# Tracing side-chain changes in a nanobody against a DUF6898 protein

The target was a DUF6898 domain-containing protein from Caenispirillum.

Target sequence: MAARQPGDVLFEITYQGNVARCSAIDVATNTEVSIVAPATYSRFTLQQNALRKLNRALEAKGQGGR

Starting nanobody sequence: EVQLVESGGGLVQPGGSLRLSCVGSGRTSDIFDMGWYRQAPGQEPEFLARIYIDGVIDYADSVKGRFTISRDLAKSTVYLQMDYLKPEDTAVYYCNAFTLSRGRYAWGQGTQVTVSS

The predicted pose of the binder on its target:
């Protein structure tokens, strides 16, 4: 792992009315996913859900398991 | 900042089992997930399993049914039980953890698993 650094993940949360959108972006691969949830969800829950979606997308692209 | 240390690797015969541990220390209070990867020489790291703070678990198809991830939240520790090991499981096994305060995965130094007769 010395030649590969952990990739940064960027989060963006936007609100429109009672709805929140949280995007997670893996900087190393430029992979972006979004989730949409009630605006009452905490920032922690929004980010965790978005990270989970991002991880699943990254596995499909880069892990040989498709 | 989180530091991760893997242990439990070693030499095992085909069909055998090993249990890996990964202990986190430092700022562990906002870990979102911990997971396991492996890397054989000359290859990219391969995702194996991940467990999230809410208890959701993901496995790679290649190890589903043979590997089991579990954790002890009080100790900031994640485990990988590996059963029915095959020579192709030979690799350095790494754990990682994502923390909100850092916005990135931290990685351990790895532990060698060798499956050979």
């Amino acid at each position: 792992m010395a030649a590969r650094q952990p990739g940064d993940v960027l989060f963006e949360i936007t609100y429109q009315g009672n709805v929140a959108r949280c995007s997670a972006i893996d900087v190393a691969t430029n992979t972006e996913v979004s989730i949409v949830a009630p605006a009452t969800y905490s920032r922690f829950t929004l980010q965790q859900n978005a990270l989970r979606k991002l991880n699943r997308a990254l596995e499909a692209k880069g892990q040989g398991g498709r | 900042e989180v530091q991760l240390v893997e242990s439990g690797g070693g030499l095992v015969q085909p069909g055998g089992s090993l249990r890996l541990s990964c202990v986190g220390s430092g700022r562990t209070s906002d870990i979102f997930d911990m997971g396991w990867y492996r890397q054989a020489p000359g290859q990219e790291p391969e995702f194996l399993a991940r467990i999230y703070i809410d208890g959701v678990i993901d496995y790679a198809d290649s190890v589903k049914g043979r590997f089991t991830i579990s954790r002890d939240l009080a100790k900031s520790t994640v485990y990988l039980q590996m059963d029915y090991l095959k020579p192709e499981d030979t690799a350095v096994y790494y754990c990682n953890a994502f923390t909100l305060s850092r916005g990135r995965y931290a990685w351990g130094q790895g532990t060698q698993v060798t499956v050979s007769s």

All structures and binding outcomes described here were computed, and none was measured.

## Step 1: Phe32Met + Phe98Tyr

Phe32Met + Phe98Tyr gave a predicted gain over the starting nanobody, which had no reliable placement on the target. In CDR1, the flexible Met32 settled against the target's helical Phe44, Gln47, Gln48 and Leu51. In CDR3, Tyr98 lay against target Val9, Phe11 and Leu51 and hydrogen-bonded to the Val9 backbone. Covering this largely nonpolar surface probably helped, though neither change was isolated. This design became the reference, the best so far and the basis for further changes.

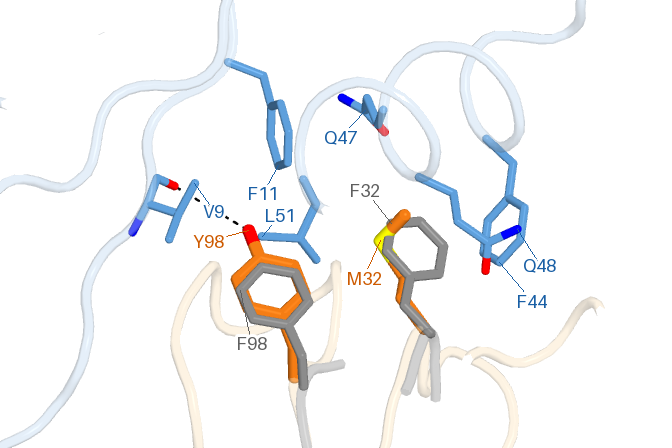
Phe32Met + Phe98Tyr near target Val9, Phe11, Phe44 and Leu51, with old side chains gray, new ones orange and target residues blue. Only one of the repeated predictions is pictured each time, with dashes for its possible hydrogen bonds; the text counts only contacts that most of the models share.

## Step 2: Tyr105Trp

Tyr105Trp was predicted to diminish binding sharply and was dropped. In CDR3, Tyr105 had hydrogen-bonded to target Asn55 and, backbone to backbone, to target Gly7. The variant could not be placed reliably, so the larger ring may have fitted poorly among this reference's side chains.

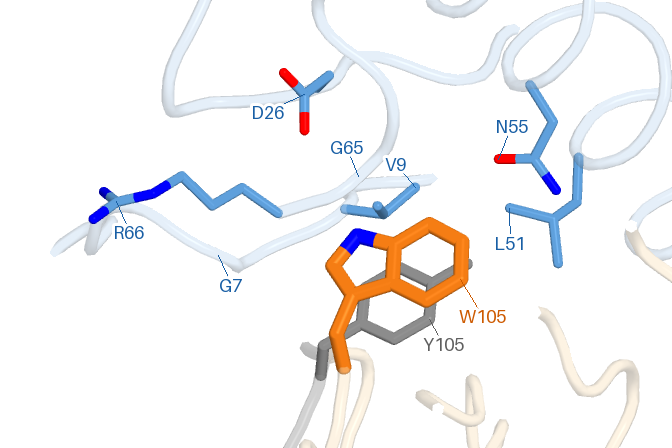
Tyr105Trp with target residues including Gly7, Val9, Leu51 and Asn55.

## Step 3: Asp54Ile + Val56Tyr + Tyr105Trp

With Asp54Ile + Val56Tyr + Tyr105Trp, the modelled interaction got much weaker. In CDR2, Asp54 had formed a salt bridge with target Arg52, against which binder Val56 rested. Isoleucine removed that charge pairing, but Tyr105Trp alone had already been enough to unsettle the complex.

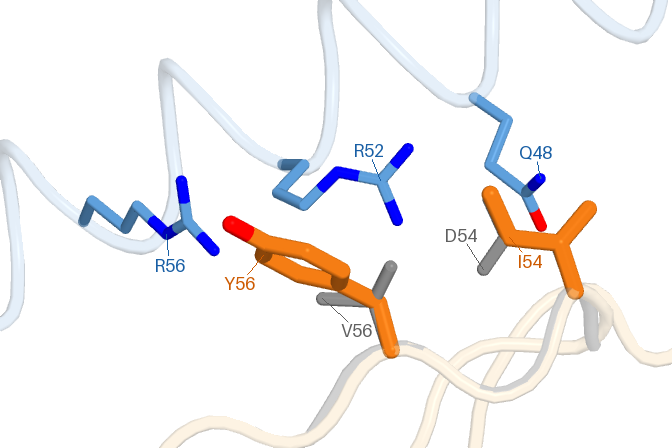
Asp54Ile + Val56Tyr overlaid on the reference pose, near target Gln48, Arg52 and Arg56.

## Step 4: Ile53Val + Tyr98Leu

Ile53Val + Tyr98Leu was computed to be strongly unfavorable. Binder Ile53 had touched target Phe44, while binder Tyr98 covered target Val9, Phe11 and Leu51. Both replacements were hydrophobic but smaller, and reduced coverage may explain why no convincing complex emerged.

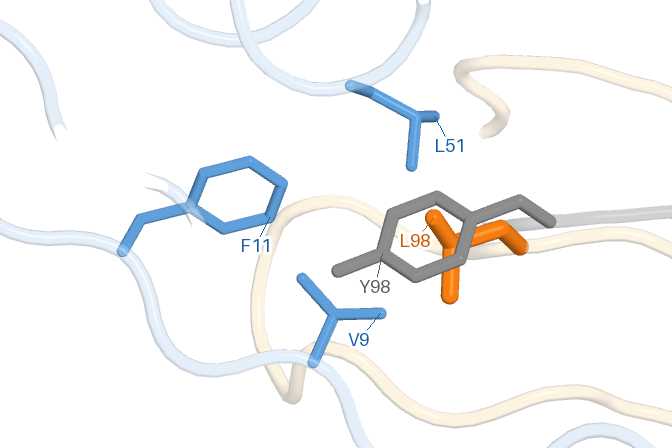
Tyr98Leu beside target Val9, Phe11 and Leu51.

## Step 5: Thr99Asp

Thr99Asp was predicted to boost binding and joined the reference. Neither side chain at this CDR3 position kept a consistent contact with the target, yet contacts appeared elsewhere. Binder Asp33 hydrogen-bonded to target Asn55, the binder's Asp54 backbone bonded to target Gln48, and binder Leu100 reached target Phe11. The effect was presumably indirect, perhaps through the shape of the loop.

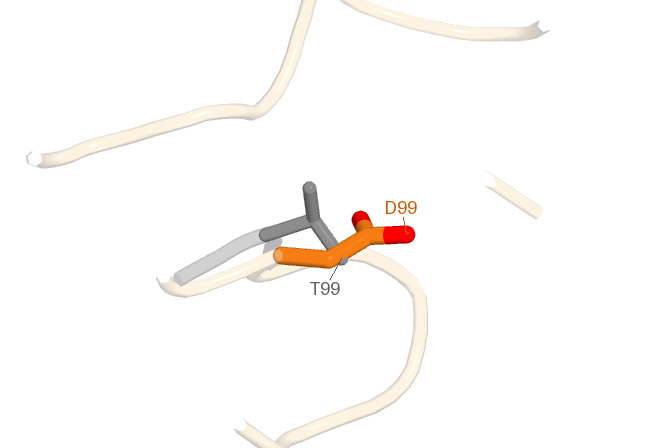
Thr99Asp, with no target residue near enough to be drawn.

## Step 6: Ile31Val + Tyr98Leu + Leu100Val

A large predicted loss followed Ile31Val + Tyr98Leu + Leu100Val, so the step 5 reference stayed. Binder Ile31 had only grazed target Phe44, but Tyr98 and Leu100 together had spanned the target's Val9, Phe11, Phe44, Gln47 and Leu51. Shrinking all three plausibly left that patch poorly filled.

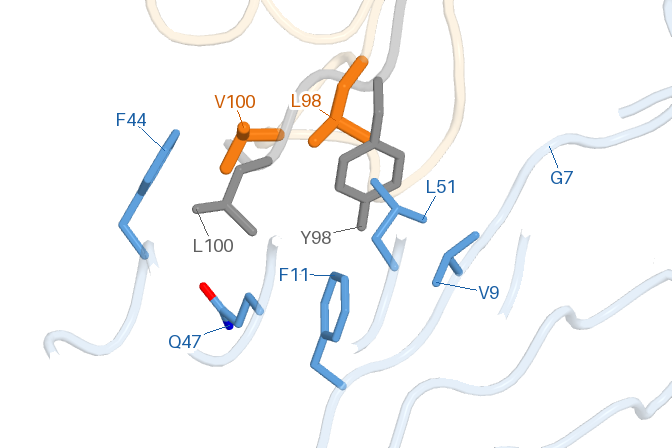
Tyr98Leu + Leu100Val overlaid on the reference pose, near target Val9, Phe11, Phe44 and Leu51.

## Step 7: Val56Trp

The Val56Trp variant was expected to be a far weaker binder. The compact valine had leaned on target Arg52, whereas tryptophan yielded no dependable arrangement. This single change suggested limited room beside the arginine, which also served as the partner of binder Asp54.

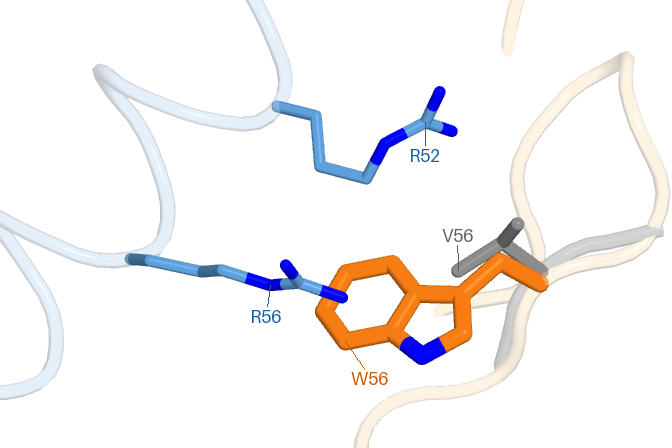
Val56Trp superimposed on the reference pose, beside target Arg52 and Arg56.

## Step 8: Asp30Glu + Asp33Trp + Leu100Phe

Asp30Glu + Asp33Trp + Leu100Phe made the modelled interaction much weaker. Binder Asp30 had lacked a lasting contact, Asp33 had bonded to target Asn55, and Leu100 had nestled among target Phe11, Phe44 and Gln47. Two new aromatic side chains may have crowded the interface, although their effects could not be separated.

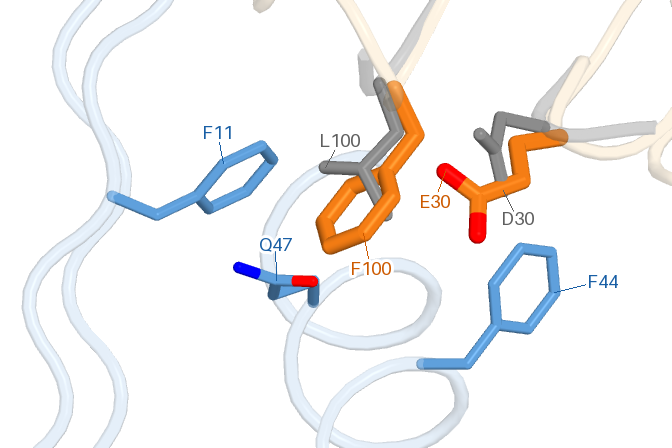
Asp30Glu + Leu100Phe overlaid on the reference pose, with target Phe11, Phe44 and Gln47.

## Step 9: Asp54Tyr

On its own, Asp54Tyr produced a large predicted loss. The aspartate had paired with target Arg52 and engaged target Gln48 through packing and a backbone hydrogen bond. With a bulky, neutral tyrosine, the nanobody had no clear placement, suggesting that a small acidic side chain suited this spot.

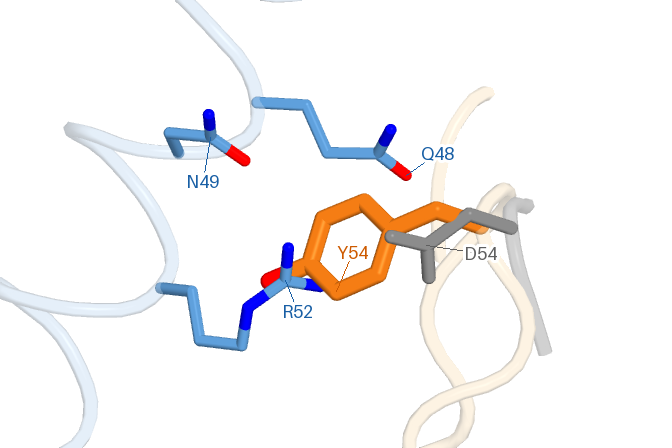
Asp54Tyr superimposed on the reference pose, beside target Gln48, Asn49 and Arg52.

## Step 10: Asp30Asn + Asp54Gln + Gly103Tyr

Asp30Asn + Asp54Gln + Gly103Tyr was predicted to diminish binding greatly. Glutamine could offer hydrogen bonds but no charge to pair with target Arg52. In CDR3, Gly103 had bonded backbone to backbone with Val9 on the target's strand, a link that tyrosine might have disturbed.

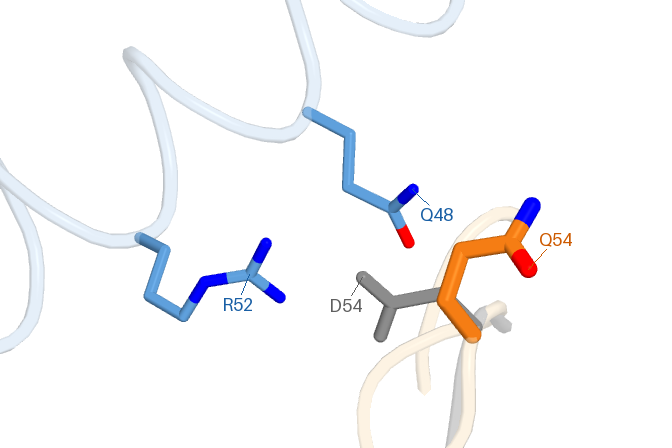
Asp54Gln overlaid on the reference pose, near target Gln48 and Arg52.

## Step 11: Arg104Leu

Arg104Leu was computed to be highly unfavorable. The CDR3 arginine had lain against Asp8 in a target loop and formed a salt bridge with it. Leucine offered nothing to that carboxylate, and the absence of a well-defined complex suggested that the charge pair mattered.

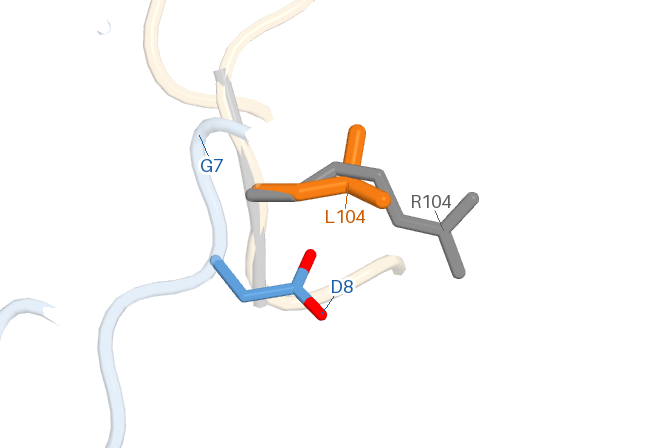
Arg104Leu superimposed on the reference pose, beside target Gly7 and Asp8.

## Step 12: Ile31Ala + Tyr98Asn + Gly103Leu

The modelled interaction became far weaker with Ile31Ala + Tyr98Asn + Gly103Leu. A small polar asparagine was probably a poor substitute for a ring against target Val9, Phe11 and Leu51. Added bulk at binder position 103, or loss of the light touch between Ile31 and target Phe44, could also have contributed.

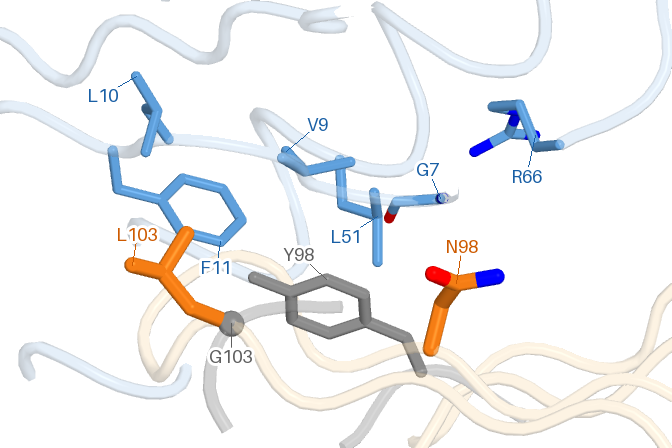
Tyr98Asn + Gly103Leu overlaid on the reference pose, near target Val9, Leu10, Phe11 and Leu51.

## Step 13: Asp33Phe + Tyr52Arg + Asp54Ser

Asp33Phe + Tyr52Arg + Asp54Ser brought a steep predicted loss. The binder's Tyr52, in CDR2, had rested on target Gln48 and Arg52 and hydrogen-bonded to target Asn55. Removing two acids and adding an arginine made this face more positive, which likely sat badly opposite the target's Arg52.

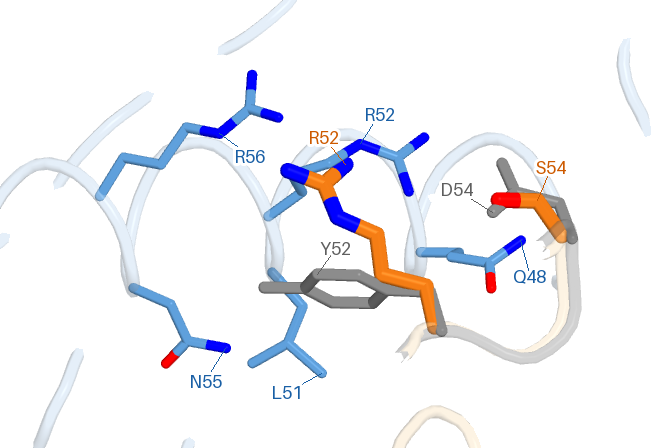
Tyr52Arg + Asp54Ser overlaid on the reference pose, near target Gln48, Arg52 and Asn55.

## Step 14: Val56Leu + Arg104Tyr

Val56Leu + Arg104Tyr was expected to give a much weaker binder. Tyrosine could not keep the salt bridge to target Asp8, and leucine added bulk beside target Arg52. The result echoed steps 7 and 11 without showing which change cost more.

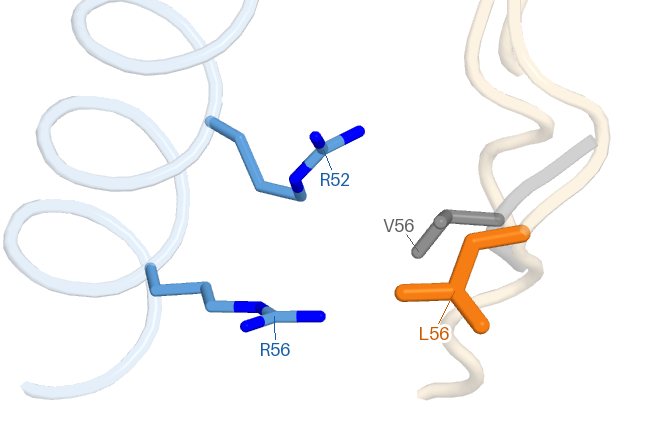
Val56Leu superimposed on the reference pose, beside target Arg52 and Arg56.

## Step 15: Asp33Glu + Tyr52Leu

Asp33Glu + Tyr52Leu was predicted to diminish binding severely. Both original binder residues had hydrogen-bonded to target Asn55. Glutamate kept the charge but lengthened the side chain, while leucine lacked tyrosine's ring and hydroxyl. Either could have spoiled the fit against the helix.

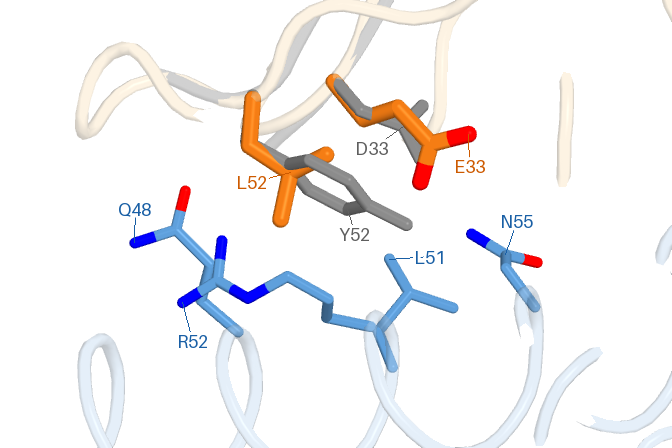
Asp33Glu + Tyr52Leu overlaid on the reference pose, near target Gln48, Leu51, Arg52 and Asn55.

## Step 16: Arg50Tyr + Asp54Glu + Gly103Ala

Arg50Tyr + Asp54Glu + Gly103Ala was computed to be very unfavorable, leaving the step 5 design still the reference. In CDR2, Arg50 had touched target Asn55 and formed a salt bridge with target Glu59. Losing that pair was one plausible cause, but the longer acid facing target Arg52 and the new methyl near target Val9 could not be excluded.

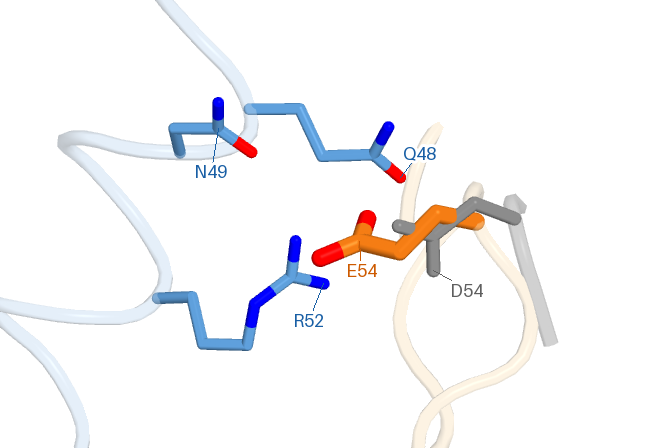
Asp54Glu superimposed on the reference pose, beside target Gln48, Asn49 and Arg52.

## Step 17: Tyr98Phe

The modelled interaction got stronger with Tyr98Phe, and this return to the starting residue entered the reference. Phenylalanine still covered target Val9, Phe11 and Leu51 but gave up the hydrogen bond to the Val9 backbone. Binder Asp33 also lost its bond to target Asn55. These contacts did not explain the improvement, though they suggested that the ring mattered more than the hydroxyl. Burying a polar group can cost more in lost hydration than its hydrogen bond repays.

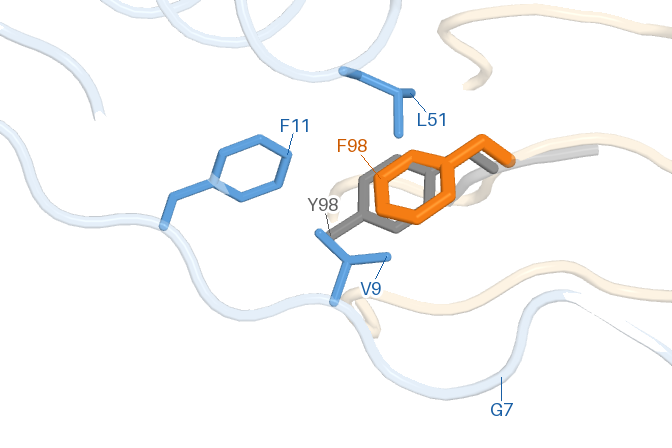
Tyr98Phe beside target Gly7, Val9, Phe11 and Leu51.

## Step 18: Asp33Ala + Gly103Thr + Tyr105Trp

Asp33Ala + Gly103Thr + Tyr105Trp yielded a predicted gain, and all three changes were kept. Binder Asp33 had by then only brushed target Leu51 and Asn55, and alanine made no lasting contact. Binder Thr103 preserved the backbone pairing with target Val9, added another hydrogen bond to that backbone and touched target Phe11.

Binder Tyr105 had contacted target Pro6 and Asn55, whereas Trp105 lay against target Leu51 and bonded backbone to backbone with target Gly7. Elsewhere, binder Tyr52 reached target Leu51, and binder Leu100 left target Phe11. Since Tyr105Trp alone had caused a large predicted loss in step 2, its effect apparently depended on the other changes made since. No single change could take the credit.

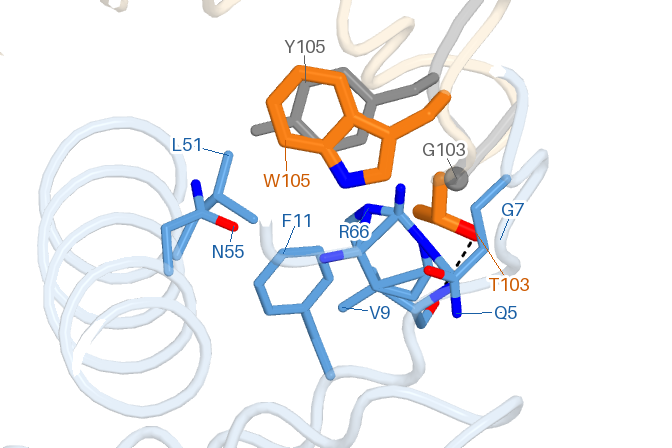
Gly103Thr + Tyr105Trp with target residues including Gly7, Val9, Phe11 and Leu51.

## Step 19: Arg50Thr + Asp54Gln + Thr103Tyr

Arg50Thr + Asp54Gln + Thr103Tyr led to a large predicted loss and was discarded. It removed the charges paired with target Glu59 and Arg52, along with the threonine fitted against target Val9 and Phe11. Disturbing both helix and strand contacts probably explained why no reliable complex remained.

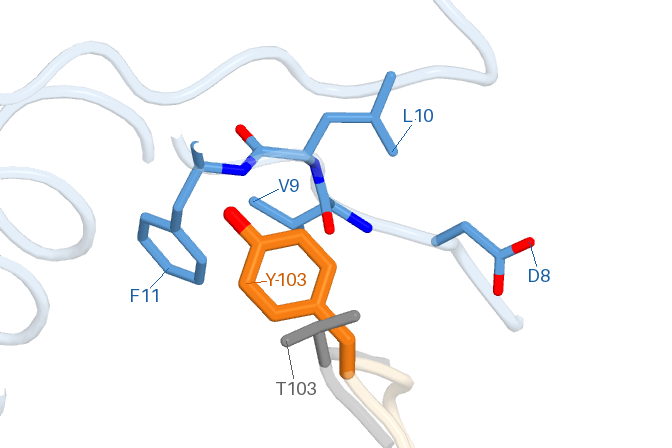
Thr103Tyr overlaid on the reference pose, near target Asp8, Val9, Leu10 and Phe11.

## The final design and the target's preferences

The best design came from step 18 and was expected to be a far stronger binder than the start, with a confidently modelled interface. It carried Phe32Met + Asp33Ala + Thr99Asp + Gly103Thr + Tyr105Trp.

Final nanobody sequence: EVQLVESGGGLVQPGGSLRLSCVGSGRTSDIMAMGWYRQAPGQEPEFLARIYIDGVIDYADSVKGRFTISRDLAKSTVYLQMDYLKPEDTAVYYCNAFDLSRTRWAWGQGTQVTVSS

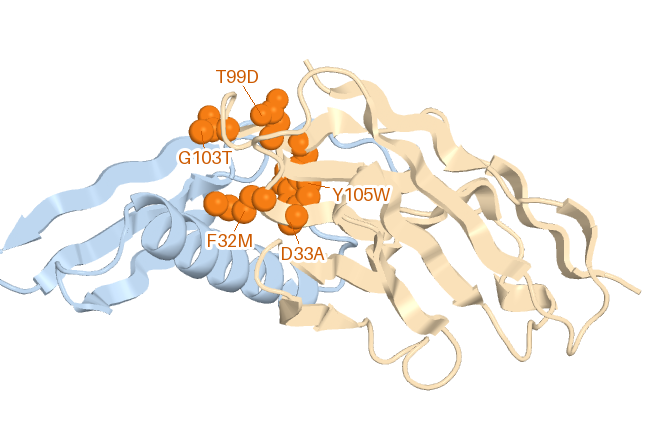
The final complex, with the target pale blue, the binder pale orange and side chains differing from the start as orange spheres.

The predictions favored hydrophobic coverage of target Val9, Phe11, Phe44 and Leu51. The binder supplied it through the aliphatic Met32, Ile53 and Leu100 and an aromatic ring at position 98, preferably phenylalanine. Its Thr103 and Trp105 added packing and backbone hydrogen bonds to target Val9 and Gly7, while its Tyr52 offered a ring to the helix and a hydrogen bond to target Asn55. Binder Asp99 seemed to help indirectly.

Around that core, the predictions favored complementary charges: binder Asp54 with target Arg52, binder Arg104 with target Asp8, and binder Arg50 with target Glu59. Single changes supported the first two pairs. Binder Asp58 also paired with target Arg56, despite lying near the like-charged target Glu59, which the binder's framework Phe47 touched. Neither of those binder positions was varied.

The predictions argued against neutralizing the tested salt bridges or enlarging binder Val56 and, from combined changes only, against removing the rings at binder positions 52 and 98. Tryptophan at binder position 105 was favored only in the design that also carried Ala33, Phe98, Asp99 and Thr103.